# Antibody loops against a bacteriophage head-tail adaptor

The target was COG5614, a bacteriophage head-tail adaptor. The site was mostly β-strand, with adjoining loops, and offered the binder an aromatic ring among charged side chains.

Target sequence: MRIGDKKGSDISSSTMTRRVELYAPTRTSDGEGGYTTTFALQETVWGDFRPAQSTRALLEAELTFYQDAKVYIRYGTTISDTYQLKVEGKTYTIHSINDVDNQHRFLEINMNG

Starting antibody Fv: VH: QVQLQQSGAELVRPGTSVKISCKASGYTFSNAYIGWVKQRPGHGLEWIGDIYPKFGYINYNEKFKGKATLTADTSSSTAYMQLSSLTSEDSAVYFCATERNLNTYWGQGTTLTVSS VL: DIQMTQSSSSFSVSLGDRTTITCKASEDVYNYLAWFQQKPGNAPRLLISGATTLHTGVPSRFSGSGSGKDYTLSITSLQTEDVATYYCQQQRELPPTFGGGTKLEIK

Backbone model:
Amino acid sequence: MRIGDKKGSDISSSTMTRRVELYAPTRTSDGEGGYTTTFALQETVWGDFRPAQSTRALLEAELTFYQDAKVYIRYGTTISDTYQLKVEGKTYTIHSINDVDNQHRFLEINMNG
Amino acid sequence: QVQLQQSGAELVRPGTSVKISCKASGYTFSNAYIGWVKQRPGHGLEWIGDIYPKFGYINYNEKFKGKATLTADTSSSTAYMQLSSLTSEDSAVYFCATERNLNTYWGQGTTLTVSS
Amino acid sequence: DIQMTQSSSSFSVSLGDRTTITCKASEDVYNYLAWFQQKPGNAPRLLISGATTLHTGVPSRFSGSGSGKDYTLSITSLQTEDVATYYCQQQRELPPTFGGGTKLEIK
Repeated sequence: MRIGDKKGSDISSSTMTRRVELYAPTRTSDGEGGYTTTFALQETVWGDFRPAQSTRALLEAELTFYQDAKVYIRYGTTISDTYQLKVEGKTYTIHSINDVDNQHRFLEINMNG
Repeated sequence: QVQLQQSGAELVRPGTSVKISCKASGYTFSNAYIGWVKQRPGHGLEWIGDIYPKFGYINYNEKFKGKATLTADTSSSTAYMQLSSLTSEDSAVYFCATERNLNTYWGQGTTLTVSS
Repeated sequence: DIQMTQSSSSFSVSLGDRTTITCKASEDVYNYLAWFQQKPGNAPRLLISGATTLHTGVPSRFSGSGSGKDYTLSITSLQTEDVATYYCQQQRELPPTFGGGTKLEIK
């Protein structure tokens, strides 16, 4: 896969066939002036899950613990970059959320597991 | 309270078409998938497809492509499924269903009988 | 498509007994599995999602377990209102397929 190739126009509802769990953060006071953040399942959606590619991981440094992955979900999903996603048993933290081609149809979620 | 109210039972002849409705209330209709499920004795439950009304996203089970056509009317909060070229194998109870707040809500079912 | 198999089509069970219903997937469904209850003449009702999560309002005598391809619904202390057909459904990928159902009957 070439760096910079983006195929936003080939995303459609028919490619969103995998289950994605959306976990929303909940802040609870710890009684000492701070907060504990926990995550609760808020919604499950269908998504186009694109796990990290091995070729890309090799180019970025093979010793990193992080793998970039993407998922595409419907626009209008309640989500922010403070959420975590779970796909096939693995939990991901979000580093960006983008409106695909500014069309208000799909969100691109870039995430680390 | 989420409710899905389906149209009444249908008795139709082979080779015709039928359109089953599913009227939703108690939530924002446009913001949730509405799916359709077929139930025949001896064949269990089969997922037909779903539609997301706000954006018109439609997914079909490949088995039902060409048989079922899903539409939605957001102004009336009603989803529709049209079944074409009916045969006796289309005789079944058909349910609409939606997932909302980590629950699955079902319509009451619509019995379709295709009789020659 | 992922095929879901419920090996027993029916059980006869005494009131108050424990029973289990099994469901086997043709491939790993990563606990994306729901259990539904259906009584005659009614639509299905969600009991369990995510293989183990009891839905709000479902009695605590119901529980779900399993992982990978093999999943189980357990009912402790069977009640008369539990006489129904039970379906599993995988929700890992479209089309979300159902098991063939298991009917519980009273002896």

Numbering runs sequentially along each chain, not by an antibody scheme. All structures and effects came from computer prediction, with no experimental confirmation. Each variant was made from, and compared with, the best design so far, called the reference.

At the start, heavy-chain CDR-H2 lay against target Arg74, and heavy-chain Glu99 paired with target Arg19. Light-chain CDR-L1 covered target Glu88, while CDR-L3 ran along target Thr17 to Arg19 and reached Trp46.

## CDR-H2 and the light-chain loops

Heavy-chain Y52L + light-chain Y30F drew a predicted call of no real difference, so the reference stayed. Leu52 still rested against target Arg74, though without the tyrosine's hydrogen bond, and Phe30 still covered target Glu88. Neither hydroxyl appeared essential.

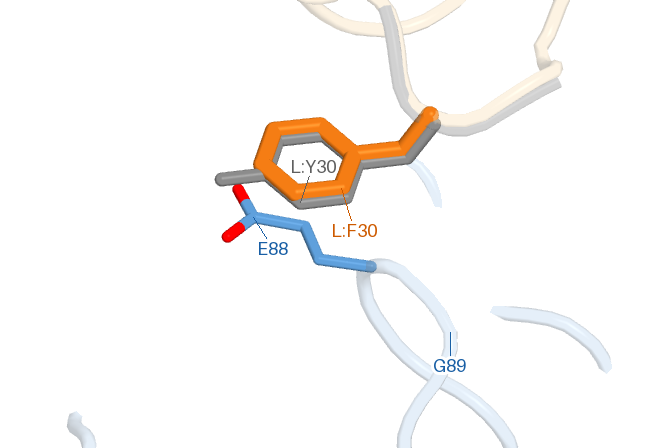
Light-chain Y30F beside target Glu88 and Gly89, with the old side chain gray, the new one orange and target residues blue. Here and below, any dashes link polar atoms that lie close in one sampled model; the text follows the consensus of the predictions, so the two can differ.

As a result of heavy-chain A32S+Y52R+I58T + light-chain Q91L, predicted affinity was gained, and this variant became the reference. Position 52 left target Arg74 to form a salt bridge with target Glu43, light-chain Leu91 settled against target Arg19, and heavy-chain Asp50 gained a hydrogen bond to target Trp46. Ser32 and Thr58 made no lasting contact. The new charge pair was a plausible cause, but no mutation was tested alone.

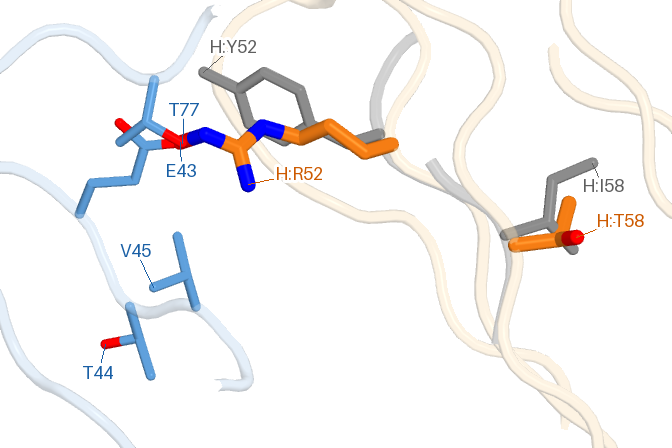
Heavy-chain Y52R+I58T near target Glu43 and Thr77, with the old binder laid onto the new pose.

The heavy-chain R52M+L102V + light-chain Y32W+L91E mutant was expected to bind far less avidly than the reference. It could not be placed reliably, so only the old contacts offered clues. Methionine could not pair with target Glu43, and tryptophan might have crowded the spot where light-chain Tyr32 hydrogen-bonded to the backbone of target Glu88 and Gly89.

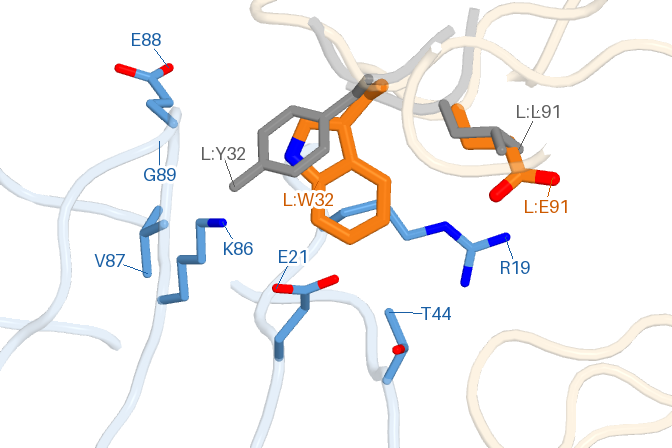
Light-chain Y32W+L91E near target Arg19, Glu88 and Gly89.

With heavy-chain R52L+N59T + light-chain L91I+R92F in place, the binder fell far short of the reference in prediction, and its position was uncertain. Both arginines had formed salt bridges, heavy-chain Arg52 with target Glu43 and light-chain Arg92 with target Glu88. Hydrophobic replacements could supply neither.

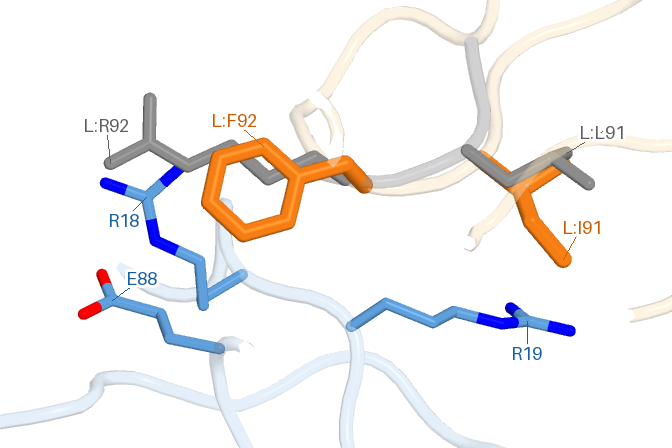
Light-chain R92F+L91I near target Arg18, Arg19 and Glu88.

As I read the prediction, heavy-chain D50F+K54Y + light-chain L91I+R92Q was a large loss for binding. Gln92 kept the backbone hydrogen bond to target Arg19 but not the bridge to Glu88, and Phe50 lost target Trp46. The binder shifted, separating heavy-chain Arg52 from target Glu43. New contacts, including Tyr54 against target Arg74, apparently did not compensate.

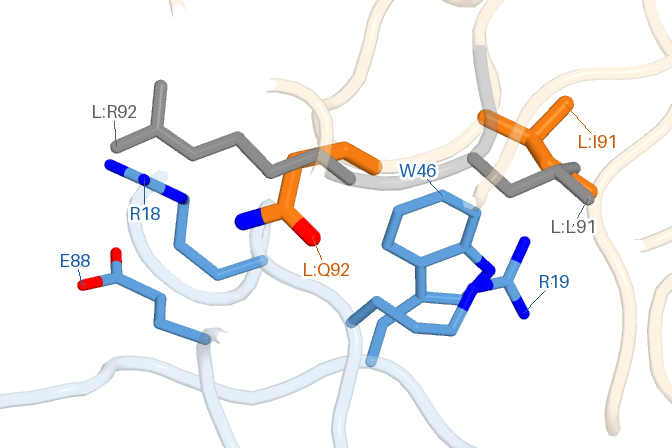
Light-chain R92Q+L91I near target Arg18, Arg19, Trp46 and Glu88.

Predicted binding under heavy-chain D50N+F55A+L102I + light-chain Y30H was severely impaired, with no dependable arrangement. Alanine removed the ring that had covered target Gly76, and isoleucine altered the shape facing target Leu41. The contacts with target Trp46 and Glu88 were also at stake, so the cause remained open.

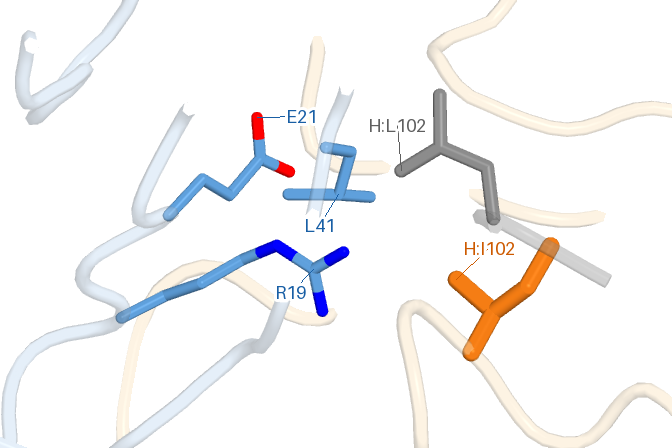
Heavy-chain L102I near target Leu41, with the variant laid onto the reference pose.

## Around target Trp46

For heavy-chain T104I + light-chain P96L, the predicted call was better, and both mutations passed into the new reference. Leu96 lay against target Trp46, as proline had, while position 104 stayed off the target. Light-chain Glu93 gained contact with target Thr17, and Leu91 eased away from Arg19. Leucine may have fitted the indole ring more fully, although an indirect effect of Ile104 could not be excluded.

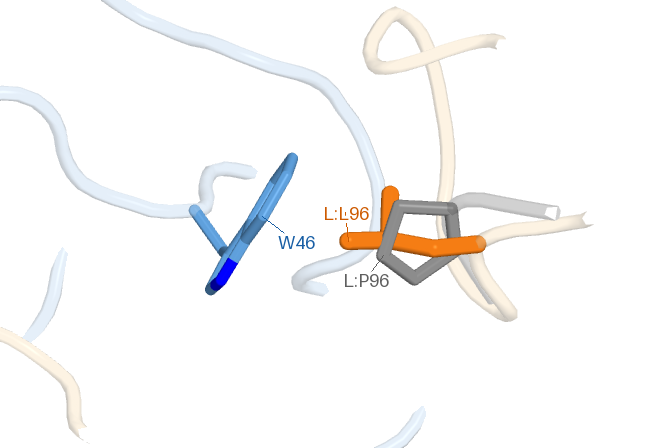
Light-chain P96L beside target Trp46.

As a result of heavy-chain R52N+N59T + light-chain Y30K+E93V, much predicted affinity was lost, and no trustworthy complex emerged. Heavy-chain Arg52 had by now engaged both target Glu43 and Thr77, which short, neutral asparagine was unlikely to match. Valine removed the charge that paired light-chain Glu93 with target Arg18.

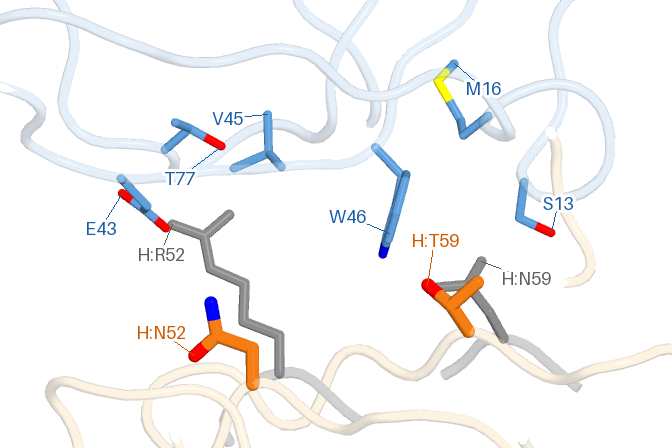
Heavy-chain R52N+N59T near target Glu43, Trp46 and Thr77, with the variant laid onto the reference pose.

The heavy-chain Y33R+R100N mutant was predicted to bind much less avidly and had no clear placement. Tyr33 had leaned on target Trp46, whereas Arg100 had no persistent partner. Exchanging that ring for a flexible, charged side chain was therefore the likelier problem.

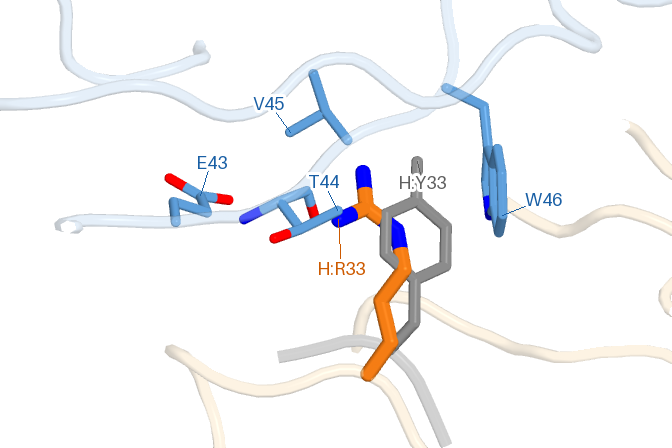
Heavy-chain Y33R near target Glu43 and Trp46, with the variant laid onto the reference pose.

With heavy-chain D50I+E99Q + light-chain L91E+L94F in place, the modelled binder badly underperformed the reference and could not be positioned with confidence. Isoleucine could not take over Asp50's hydrogen bond to target Trp46, and glutamine lacked Glu99's charge for target Arg19. Light-chain Glu91 might in principle have paired with that arginine, but there was no sign of a rescue.

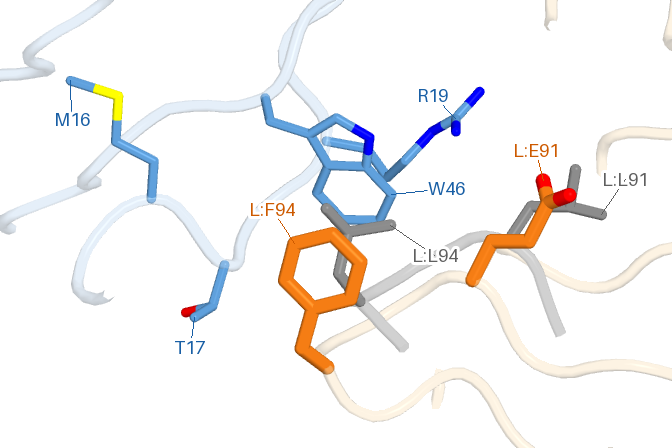
Light-chain L94F+L91E near target Thr17, Arg19 and Trp46.

To my eye, heavy-chain Y33G+F55H + light-chain Y30K+L96T was a major predicted loss for binding, with the docking left unresolved. Heavy-chain Tyr33 and light-chain Leu96 had both touched target Trp46. Glycine and threonine probably stripped away much of that nonpolar cover.

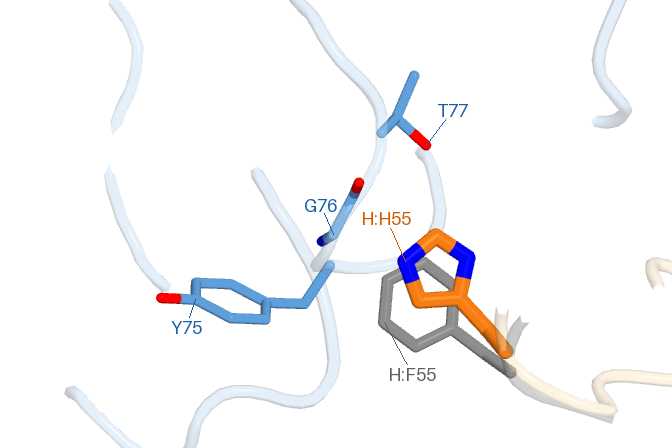
Heavy-chain F55H near target Tyr75, Gly76 and Thr77, with the variant laid onto the reference pose.

## CDR-H3 and CDR-L3

Computed binding under heavy-chain R100E + light-chain Y30L+L91F+L94I was strongly impaired. Leu30 and Ile94 kept their target partners, and Phe91 pressed against target Arg19. Yet the binder moved, losing heavy-chain Leu102's contact with target Leu41 and hydrogen bonds to target Thr77 and the Glu88 backbone. The bulkier Phe91 may have displaced it.

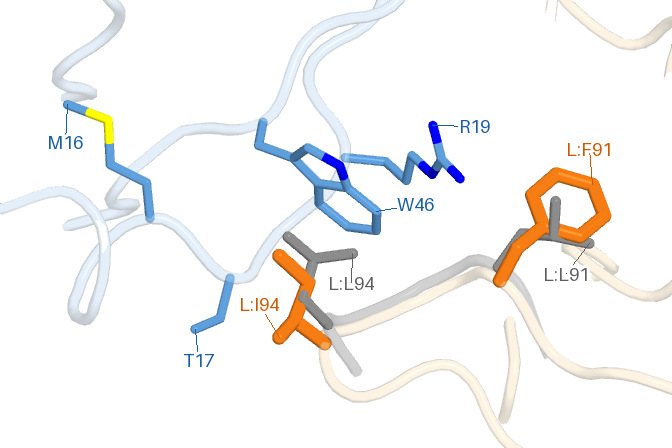
Light-chain L94I+L91F near target Thr17, Arg19 and Trp46.

Heavy-chain R52T+N59Q+E99D + light-chain R92I received a predicted call of far worse, without a credible bound structure. The arginines serving target Glu43 and Glu88 were both gone. Aspartate kept the charge of heavy-chain Glu99, but may have been too short to reach target Arg19.

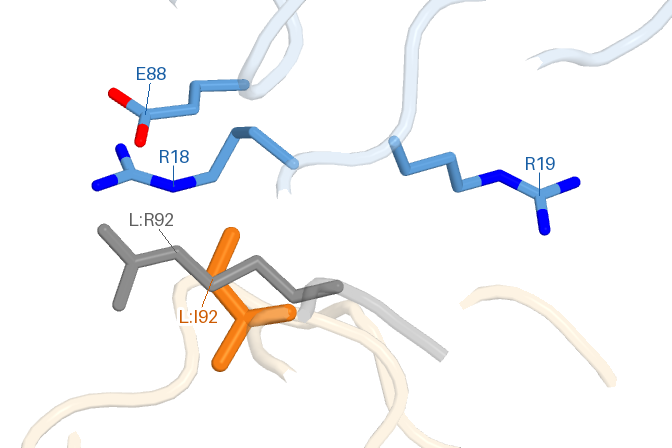
Light-chain R92I near target Arg18, Arg19 and Glu88, with the variant laid onto the reference pose.

As a result of heavy-chain R100I + light-chain H55L, predicted affinity was essentially neither gained nor lost, and the reference stayed. Neither position held the target before or after. Arg100 thus seemed dispensable, which strengthened the suspicion against Y33R in the earlier pair.

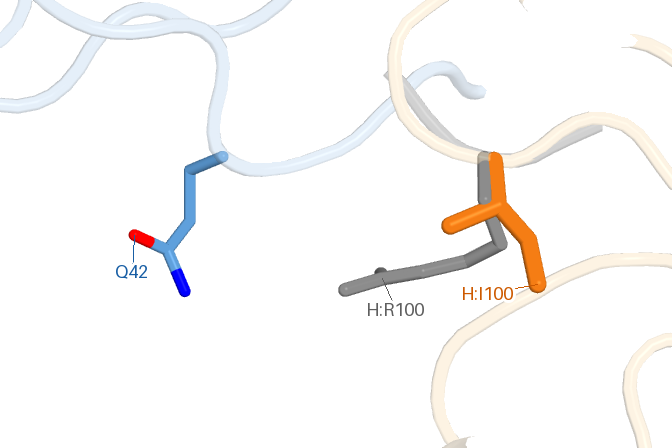
Heavy-chain R100I near target Gln42.

The heavy-chain R100D+N101T + light-chain E93Y+L94T mutant was expected to bind far less avidly, and its placement was doubtful. The heavy-chain positions had at most brushed the target. The light-chain mutations looked costlier, removing the charge opposite target Arg18 and shrinking the side chain against target Thr17 and Trp46.

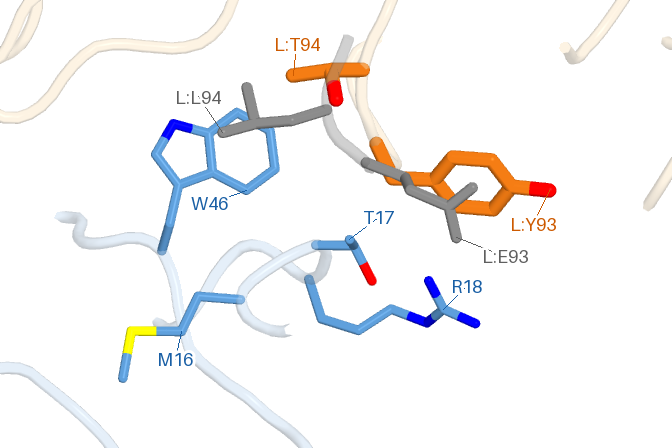
Light-chain L94T+E93Y near target Thr17, Arg18 and Trp46.

With heavy-chain F55Y + light-chain R92Y+L94F+L96V in place, the binder was predicted to trail the reference by a wide margin. Tyr55 added a hydrogen bond to the backbone of target Gly76, and Tyr92 hydrogen-bonded to target Arg18 and Glu88. However, the Glu88 salt bridge vanished, and heavy-chain Tyr33 left target Trp46, although Phe94 and Val96 still touched it. The added hydrogen bonds seemingly could not offset these losses.

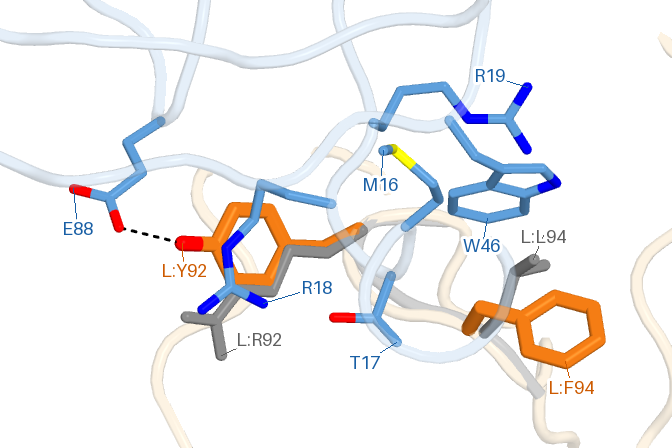
Light-chain R92Y+L94F near target Thr17, Arg18, Trp46 and Glu88.

## What the target wanted

The best design carried heavy-chain A32S+Y52R+I58T+T104I + light-chain Q91L+P96L. It was predicted to bind far better than the start, through a confidently modelled interface.

Final design: VH: QVQLQQSGAELVRPGTSVKISCKASGYTFSNSYIGWVKQRPGHGLEWIGDIRPKFGYTNYNEKFKGKATLTADTSSSTAYMQLSSLTSEDSAVYFCATERNLNIYWGQGTTLTVSS VL: DIQMTQSSSSFSVSLGDRTTITCKASEDVYNYLAWFQQKPGNAPRLLISGATTLHTGVPSRFSGSGSGKDYTLSITSLQTEDVATYYCQQLRELPLTFGGGTKLEIK

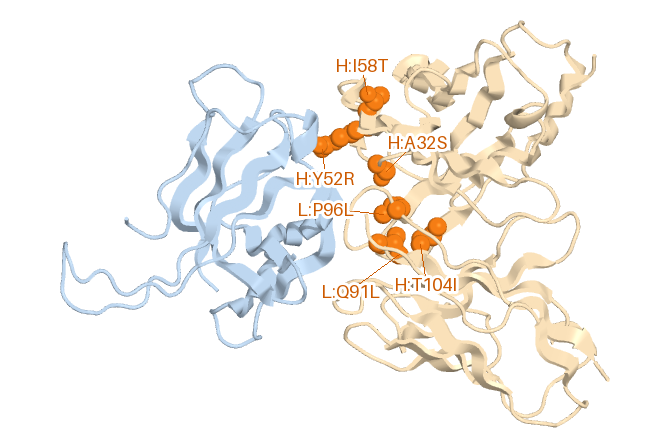
The whole final complex, with the target pale blue, the binder pale orange and side chains that differ from the start as orange spheres.

Because mutations came in groups, each position's needs remained an inference. The predictions favored enclosing target Trp46 with an aromatic ring at heavy-chain 33, a hydrogen-bond acceptor at heavy-chain 50, and leucines at light-chain 94 and 96. They also favored complementary charges: heavy-chain Arg52 for target Glu43, heavy-chain Glu99 for Arg19, light-chain Arg92 for Glu88, and light-chain Glu93 for Arg18.

At the edges, the favored design kept rings at heavy-chain 55 and 57 and light-chain 30 and 32, with heavy-chain Leu102 against target Leu41. Heavy-chain 100 and light-chain 55 looked tolerant of hydrophobic replacements. The predictions argued against neutralizing the salt bridges, thinning the cover on Trp46, or putting bulky rings at light-chain 91, 92 and 94, even where new contacts appeared.